The target was bacterial tRNA-specific adenosine deaminase.

Target sequence: MATPKDYGFMQRALELAEIAAERGEVPVGAVVVQNGEIIGEGSNRPIGNCDPSAHAEIVALRRAADHAGNYRLPDATLYVTIEPCTMCFGAMIHARISRLVYGATEPRAGVVESQLQLGQAGFFNHRIAVEGGVMAEEGGDLVRDFFQRKR

Starting binder sequence: MSEEKRATRRKIRFVRKQIRRFKALMRRQYAKTGSKQDPDYQNLKKTYRSLKRRLAALEALDAQ

Predicted structure:
């Protein structure tokens, strides 16, 4: 169940999503939290970075790992405004994060509750606790508004 | 109106929505604990205050 602190961290992720939108990127934002502190922040930036893997989650994980001096981030929670894709979920497994909190579903590419249920998969040697729906309306609104302006 | 003004007004609407969300979360937390000194209430209040400051700045920008 989402806690009051989860809403505060998701609010920061929403701000990072807005930054992505201002840059012409699909508005997804993410933060990585360890010991109650944000240790990595990311905005979606594949166009600006010329990097197909520069999703908000990947950027946040890279910054968190750099901050921690370790690519493994035990007891960390990743907050992301939109349900992660396969690539990002795999990166979270490699980072050994403990918990994923996401906002809106991503019906086409989401792999936590939409296309797959990777949080339930038995073949990973690590398990991530997952929770969706935190500020989902706000996360979804940003994406819908972005694509409506881009038509 | 300019694209800059339209973008500012979109941000204002979005921030106002978030303020309403956090106000509701604060009310719910207070109903649960009966105390505004509750740490979770205070954390929500920090975010609420930050959003209010952001709104004031956006409204000032929109007014010029």
């Amino acid at each position: 169940m989402a806690t009051p602190k989860d809403y505060g961290f998701m609010q920061r992720a929403l701000e990072l999503a807005e930054i992505a939108a201002e840059r012409g990127e699909v508005p997804v934002g993410a933060v990585v939290v360890q010991n109650g502190e944000i240790i990595g922040e990311g905005s979606n930036r594949p166009i600006g970075n010329c990097d197909p893997s520069a999703h908000a989650e990947i950027v946040a994980l890279r910054r968190a790992a750099d901050h921690a001096g370790n690519y493994r981030l035990p007891d960390a929670t990743l907050y992301v405004t939109i349900e992660p894709c396969t690539m990002c979920f795999g990166a979270m497994i490699h980072a050994r994060i403990s918990r994923l909190v996401y906002g809106a579903t991503e019906p086409r590419a989401g792999v936590v509750e939409s296309q797959l249920q990777l949080g339930q998969a038995g073949f990973f040697n690590h398990r991530i606790a997952v929770e969706g729906g935190v500020m989902a309306e706000e996360g979804g609104d940003l994406v819908r508004d972005f694509f409506q302006r881009k038509r | 109106m300019s694209e800059e003004k339209r973008a500012t007004r979109r941000k204002i609407r979005f921030v106002r929505k978030q303020i309403r969300r956090f106000k509701a979360l604060m009310r719910r937390q207070y109903a649960k604990t009966g105390s505004k000194q509750d740490p979770d209430y205070q954390n929500l209040k920090k975010t609420y205050r930050s959003l209010k400051r952001r709104l004031a700045a956006l409204e000032a920008l929109d007014a010029q």

All structures here were modeled, so every effect on binding is a prediction rather than a measurement.

The first design changed L to N at position 51, in the binder's second helix, and predicted binding fell sharply. The leucine had rested against target Q11, whereas the asparagine hydrogen-bonded to it. Binder R54 gained a salt bridge to target E15, while binder K17 lost one to target E137. A hydrogen bond must repay the cost of stripping water from its partners, and this one may have been a poor exchange for nonpolar packing.

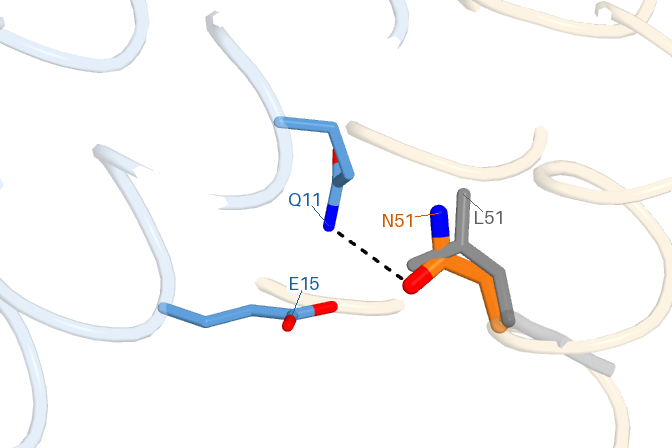
L to N at position 51 near target Q11 and E15, with the old side chain gray, the new one orange and target residues blue. Here and below, any dashes link polar atoms that lie close in one sampled model; the text goes by what most predictions agree on, which may be fewer bonds.

When R to I at position 21 was combined with D to I at position 40, predicted binding went down steeply. R21, in the first helix, had lain against target M135 and paired with target E138, while D40, in the second, had touched target P4. The variant could not be placed reliably on the target, so the responsibility of each mutation remained unclear.

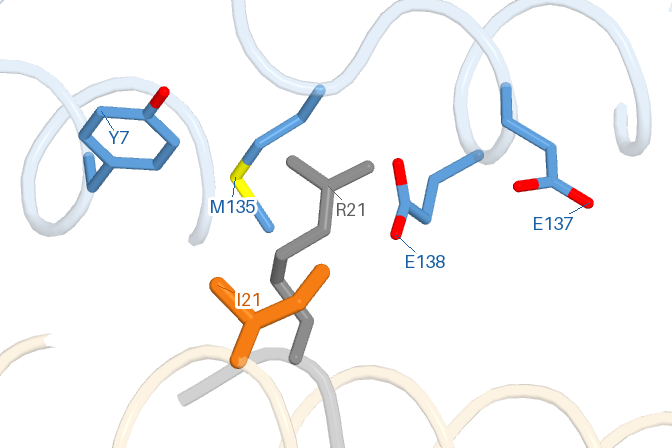
R to I at position 21, with target Y7, M135, E137 and E138.

Once R to D at position 10 and F to W at position 14 were made in the first helix, the modeled interaction was weakened. The aspartate replaced a like-charge encounter with target R149 by a salt bridge. The tryptophan kept the phenylalanine's packing on target E18, E138 and L142, reached target L14 and hydrogen-bonded to the E138 backbone. Binder F22 lost touch with target G8, but these mostly attractive changes did not readily explain the decline.

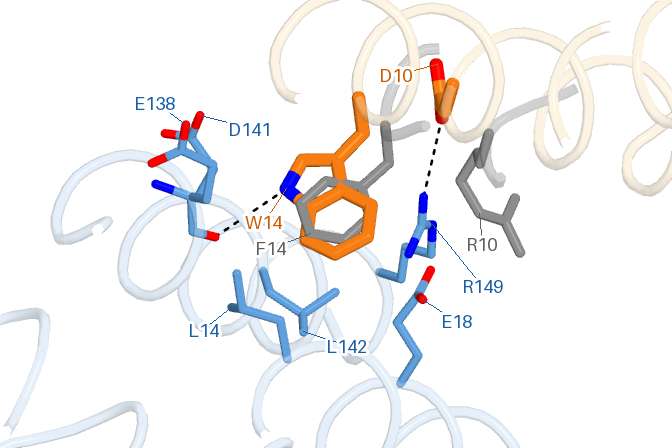
R to D at position 10 and F to W at position 14, with target L14, E18, E138, D141, L142 and R149.

Pairing L to M at position 51 with R to N at position 54 appeared to hurt predicted binding badly. Methionine still lay against target Q11, but the short, neutral asparagine gave up the arginine's salt bridge to target E18 and found no lasting partner. That loss was a plausible cause, although the methionine may also have contributed.

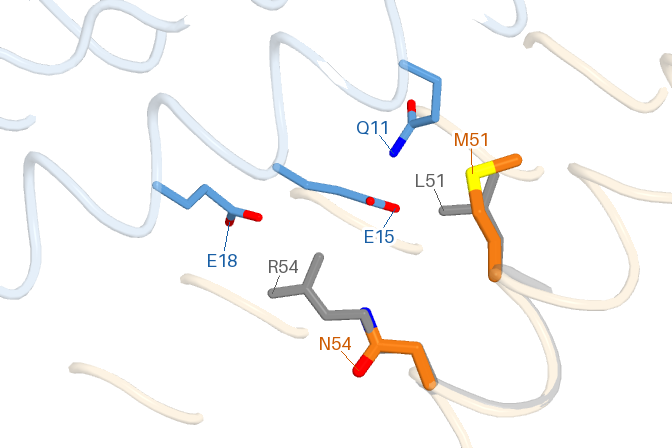
L to M at position 51 and R to N at position 54, with target Q11, E15 and E18.

With N to L at position 43, in the second helix, predicted binding went up. The asparagine had only grazed target K5, whereas the leucine packed against it, though binder F22 lost its contact with target G8. Lysine carries its charge at the end of a hydrocarbon chain, which probably offered leucine a suitable surface. This design became the baseline.

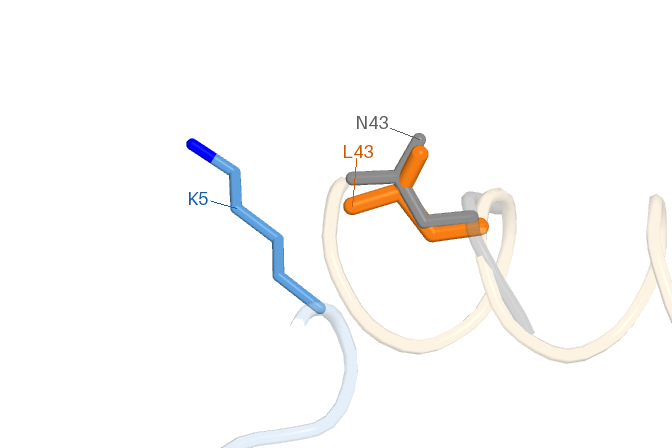
N to L at position 43, beside target K5.

After F to I at position 14 and R to M at position 54, the computed interaction was severely undermined. The baseline's ring had spanned target L14, E18, E138 and L142, but isoleucine reached only L142. Methionine lost the salt bridge to target E18 and merely brushed E15. Binder R21 gained packing on target E138, apparently too little to offset either or both of these losses.

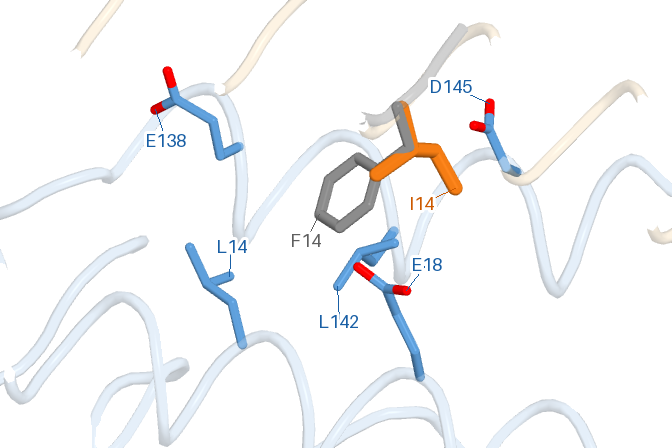
F to I at position 14, with target L14, E18, E138, L142 and D145.

F to K at position 14, taken alone, was predicted to do great harm to binding. The lysine kept contact with target L142 and formed a salt bridge with D145, but it abandoned the ring's other partners and approached the positive target R149. An acidic neighborhood was evidently not enough to make a flexible cation suitable here.

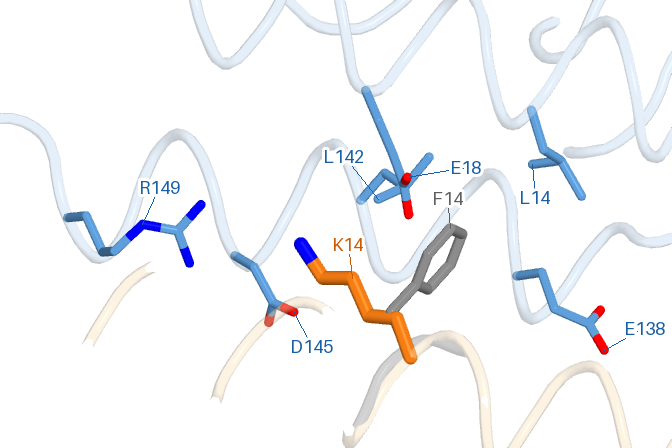
F to K at position 14, with target L14, E18, E138, L142, D145 and R149.

When F to Y at position 14 was joined by T to M at position 47, expected binding dropped steeply. The first mutation added a hydroxyl to the ring, and the second lengthened a second-helix side chain that had rested on target Q11. No dependable bound arrangement emerged from which to read new contacts.

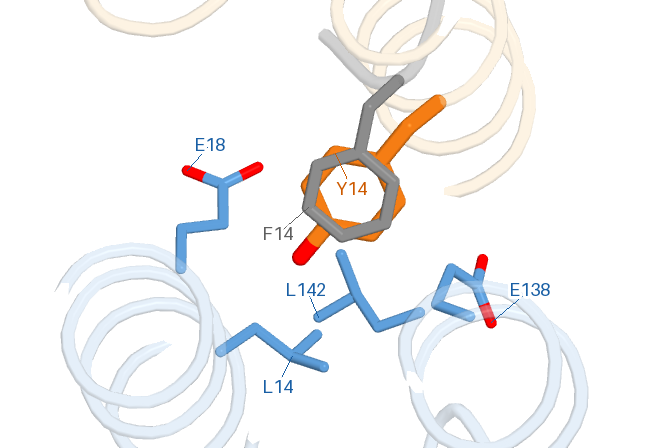
F to Y at position 14, with target L14, E18, E138 and L142.

Once F to Y at position 14 was combined with F to A at position 22, the predicted interaction was greatly weakened. Binder F22, in the first helix, had covered target Y7, Q11 and M135, a surface too broad for alanine's methyl group. The variant's placement was uncertain, however, and the damage could not be assigned to one mutation.

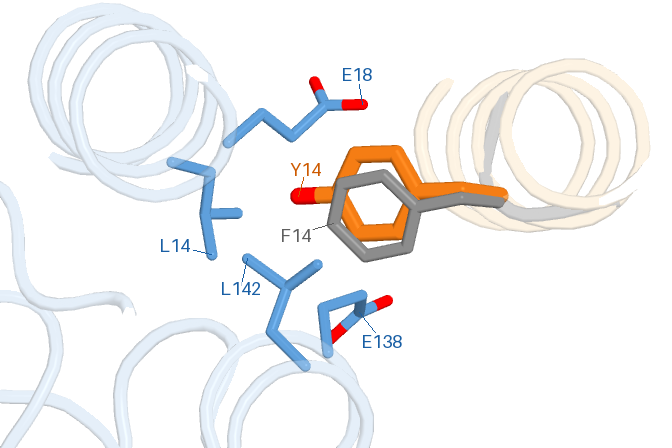
F to Y at position 14, laid onto the earlier design's pose, with target L14, E18, E138 and L142.

By itself, F to Y at position 14 appeared very harmful to modeled binding. The tyrosine retained target E18 but lost L14, E138 and L142, while binder F22 regained target G8. In this setting the hydroxyl may have prevented the ring from settling as before. Tyrosine alone could therefore have accounted for the two preceding declines.

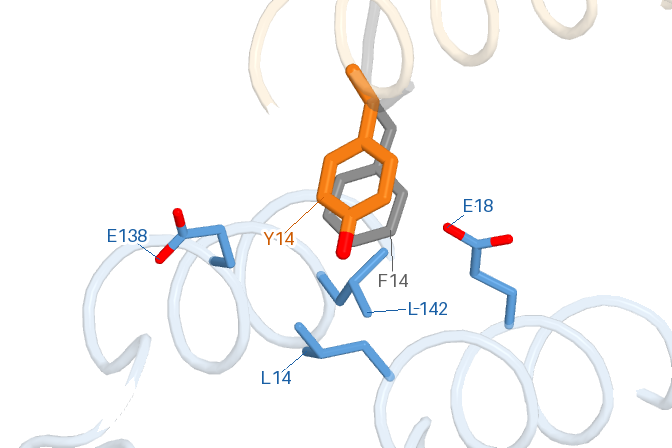
F to Y at position 14 as a single mutation, with target L14, E18, E138 and L142.

With K to R at position 52, in the second helix, predicted binding stayed about level. Neither side chain engaged the target persistently, and the positive charge was conserved. The baseline kept its lysine.

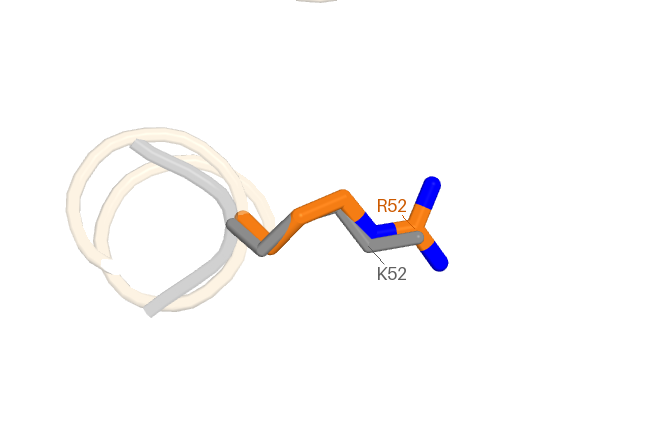
K to R at position 52, with no target residue close enough to be drawn.

Once F to Y at position 14 was made together with R to T at position 21, the modeled interaction was strengthened. The ring left target L14, E18 and E138, packed on L142 and D145, and hydrogen-bonded to D145. Threonine replaced the arginine's packing on target M135 and salt bridge to E138 with a hydrogen bond to E138. Binder R13 gained a salt bridge to target D145 and binder K17 settled against E138, while binder K11 lost its packing on target E22.

Since tyrosine alone had fared so poorly, threonine made the difference in its presence, perhaps because the shorter side chain let the first helix reseat. Threonine was never tested alone. Both mutations joined L43 in the new baseline.

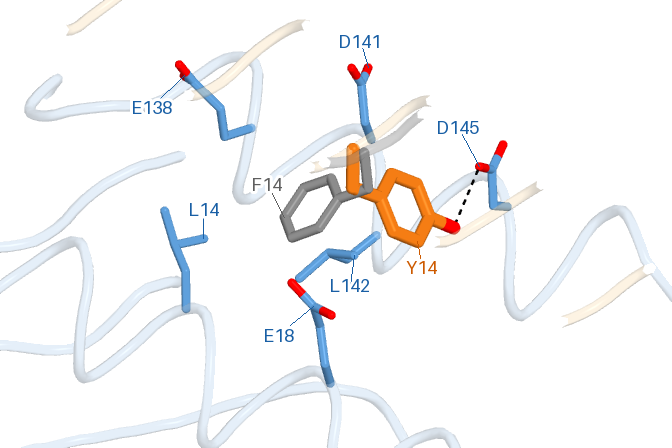
F to Y at position 14 in the design carrying T21, with target L14, E18, E138, D141, L142 and D145.

Y to A at position 14 with K to R at position 17 was predicted to hurt binding. Alanine lost the ring's contacts with target L142 and D145 and only skimmed E18. Arginine packed on target E137 and E138 and kept the salt bridge to D141, but lost the one to E137. Binder R13 also parted from target D145. Removing the ring was a likely cause, though it was not isolated.

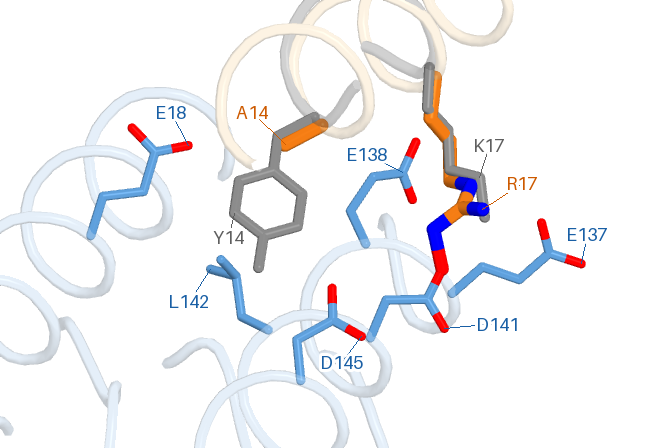
Y to A at position 14 and K to R at position 17, with target E18, E137, E138, D141, L142 and D145.

When L was changed to F at position 25, in the first helix, computed binding went far down. Leucine had packed against target Y7, and the variant had no trustworthy position on the target. Although aromatic rings often pair well, this larger, stiffer side chain may not have fitted.

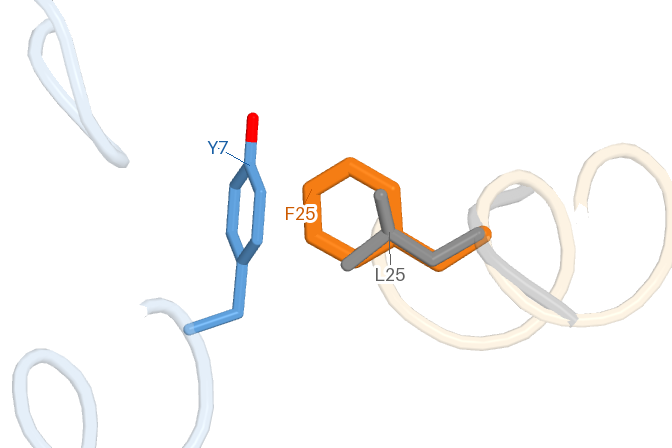
L to F at position 25, laid onto the earlier design's pose, beside target Y7.

After Q to L at position 18, in the first helix, the predicted interaction was essentially preserved. Leucine gave up the hydrogen bond to target Q11, kept the packing there and reached target E138. Binder Y14 shifted from target D145 toward E18 and E138, hydrogen-bonding to the E138 backbone, and binder R13 lost its bridge to D145. These gains and losses seemed to balance, and the baseline retained glutamine.

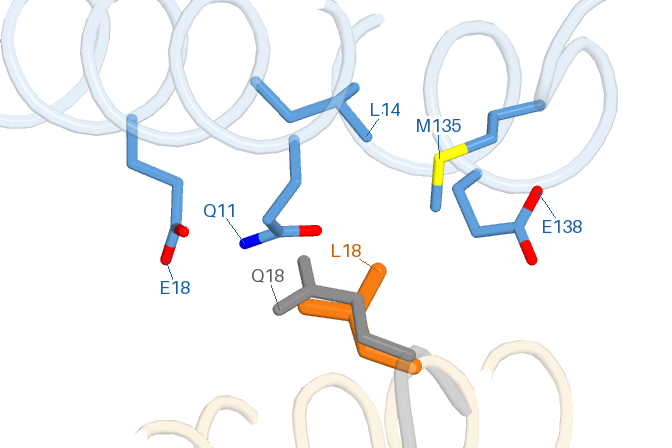
Q to L at position 18, with target Q11, L14, E18, M135 and E138.

R to Q at position 28 with D to H at position 40 appeared to damage predicted binding severely. R28, in the first helix, had only lightly touched target Y7, and D40 had rested on target P4. The variant could not be positioned with confidence, leaving the cause unresolved.

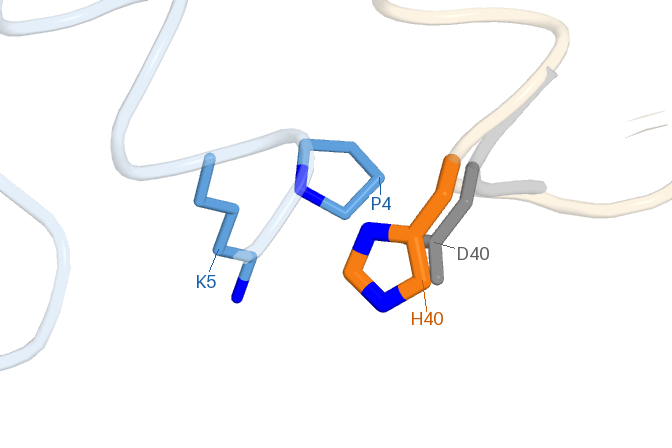
D to H at position 40, laid onto the earlier design's pose, with target P4 and K5.

The best design overall carried F to Y at position 14, R to T at position 21 and N to L at position 43. Its interface was modeled with confidence, and its predicted binding was far better than that of the starting binder.

Final binder sequence: MSEEKRATRRKIRYVRKQIRTFKALMRRQYAKTGSKQDPDYQLLKKTYRSLKRRLAALEALDAQ

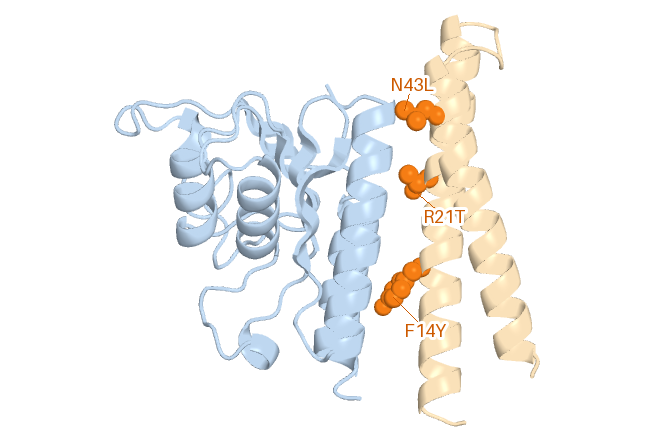
The whole final complex, with the target pale blue, the binder pale orange and the side chains that differ from the start as orange spheres.

For this target, the predictions favored close packing along its N-terminal helix. Binder F22 supplied a broad ring against target Y7, Q11 and M135, and leucines at binder positions 25, 43, 44 and 51 met target Y7, K5, P4 and Q11, respectively. Binder T47 also rested on target Q11, while position 18 accepted glutamine or leucine there. On the acidic surface nearby, the favored design used positive side chains at binder positions 11, 13 and 17 to meet target E22, D145 and the E137 and D141 pair. Position 14 was best served by a six-membered aromatic ring against target L142, with tyrosine favored only alongside the small, polar T21 at target E138.

The predictions argued against lysine at binder position 14, tyrosine there while R21 remained, phenylalanine at 25 and asparagine at 51. Replacing D40 or R54 also fared poorly, though always together with another mutation. A new hydrogen bond or salt bridge was seldom enough when it came at the expense of existing packing.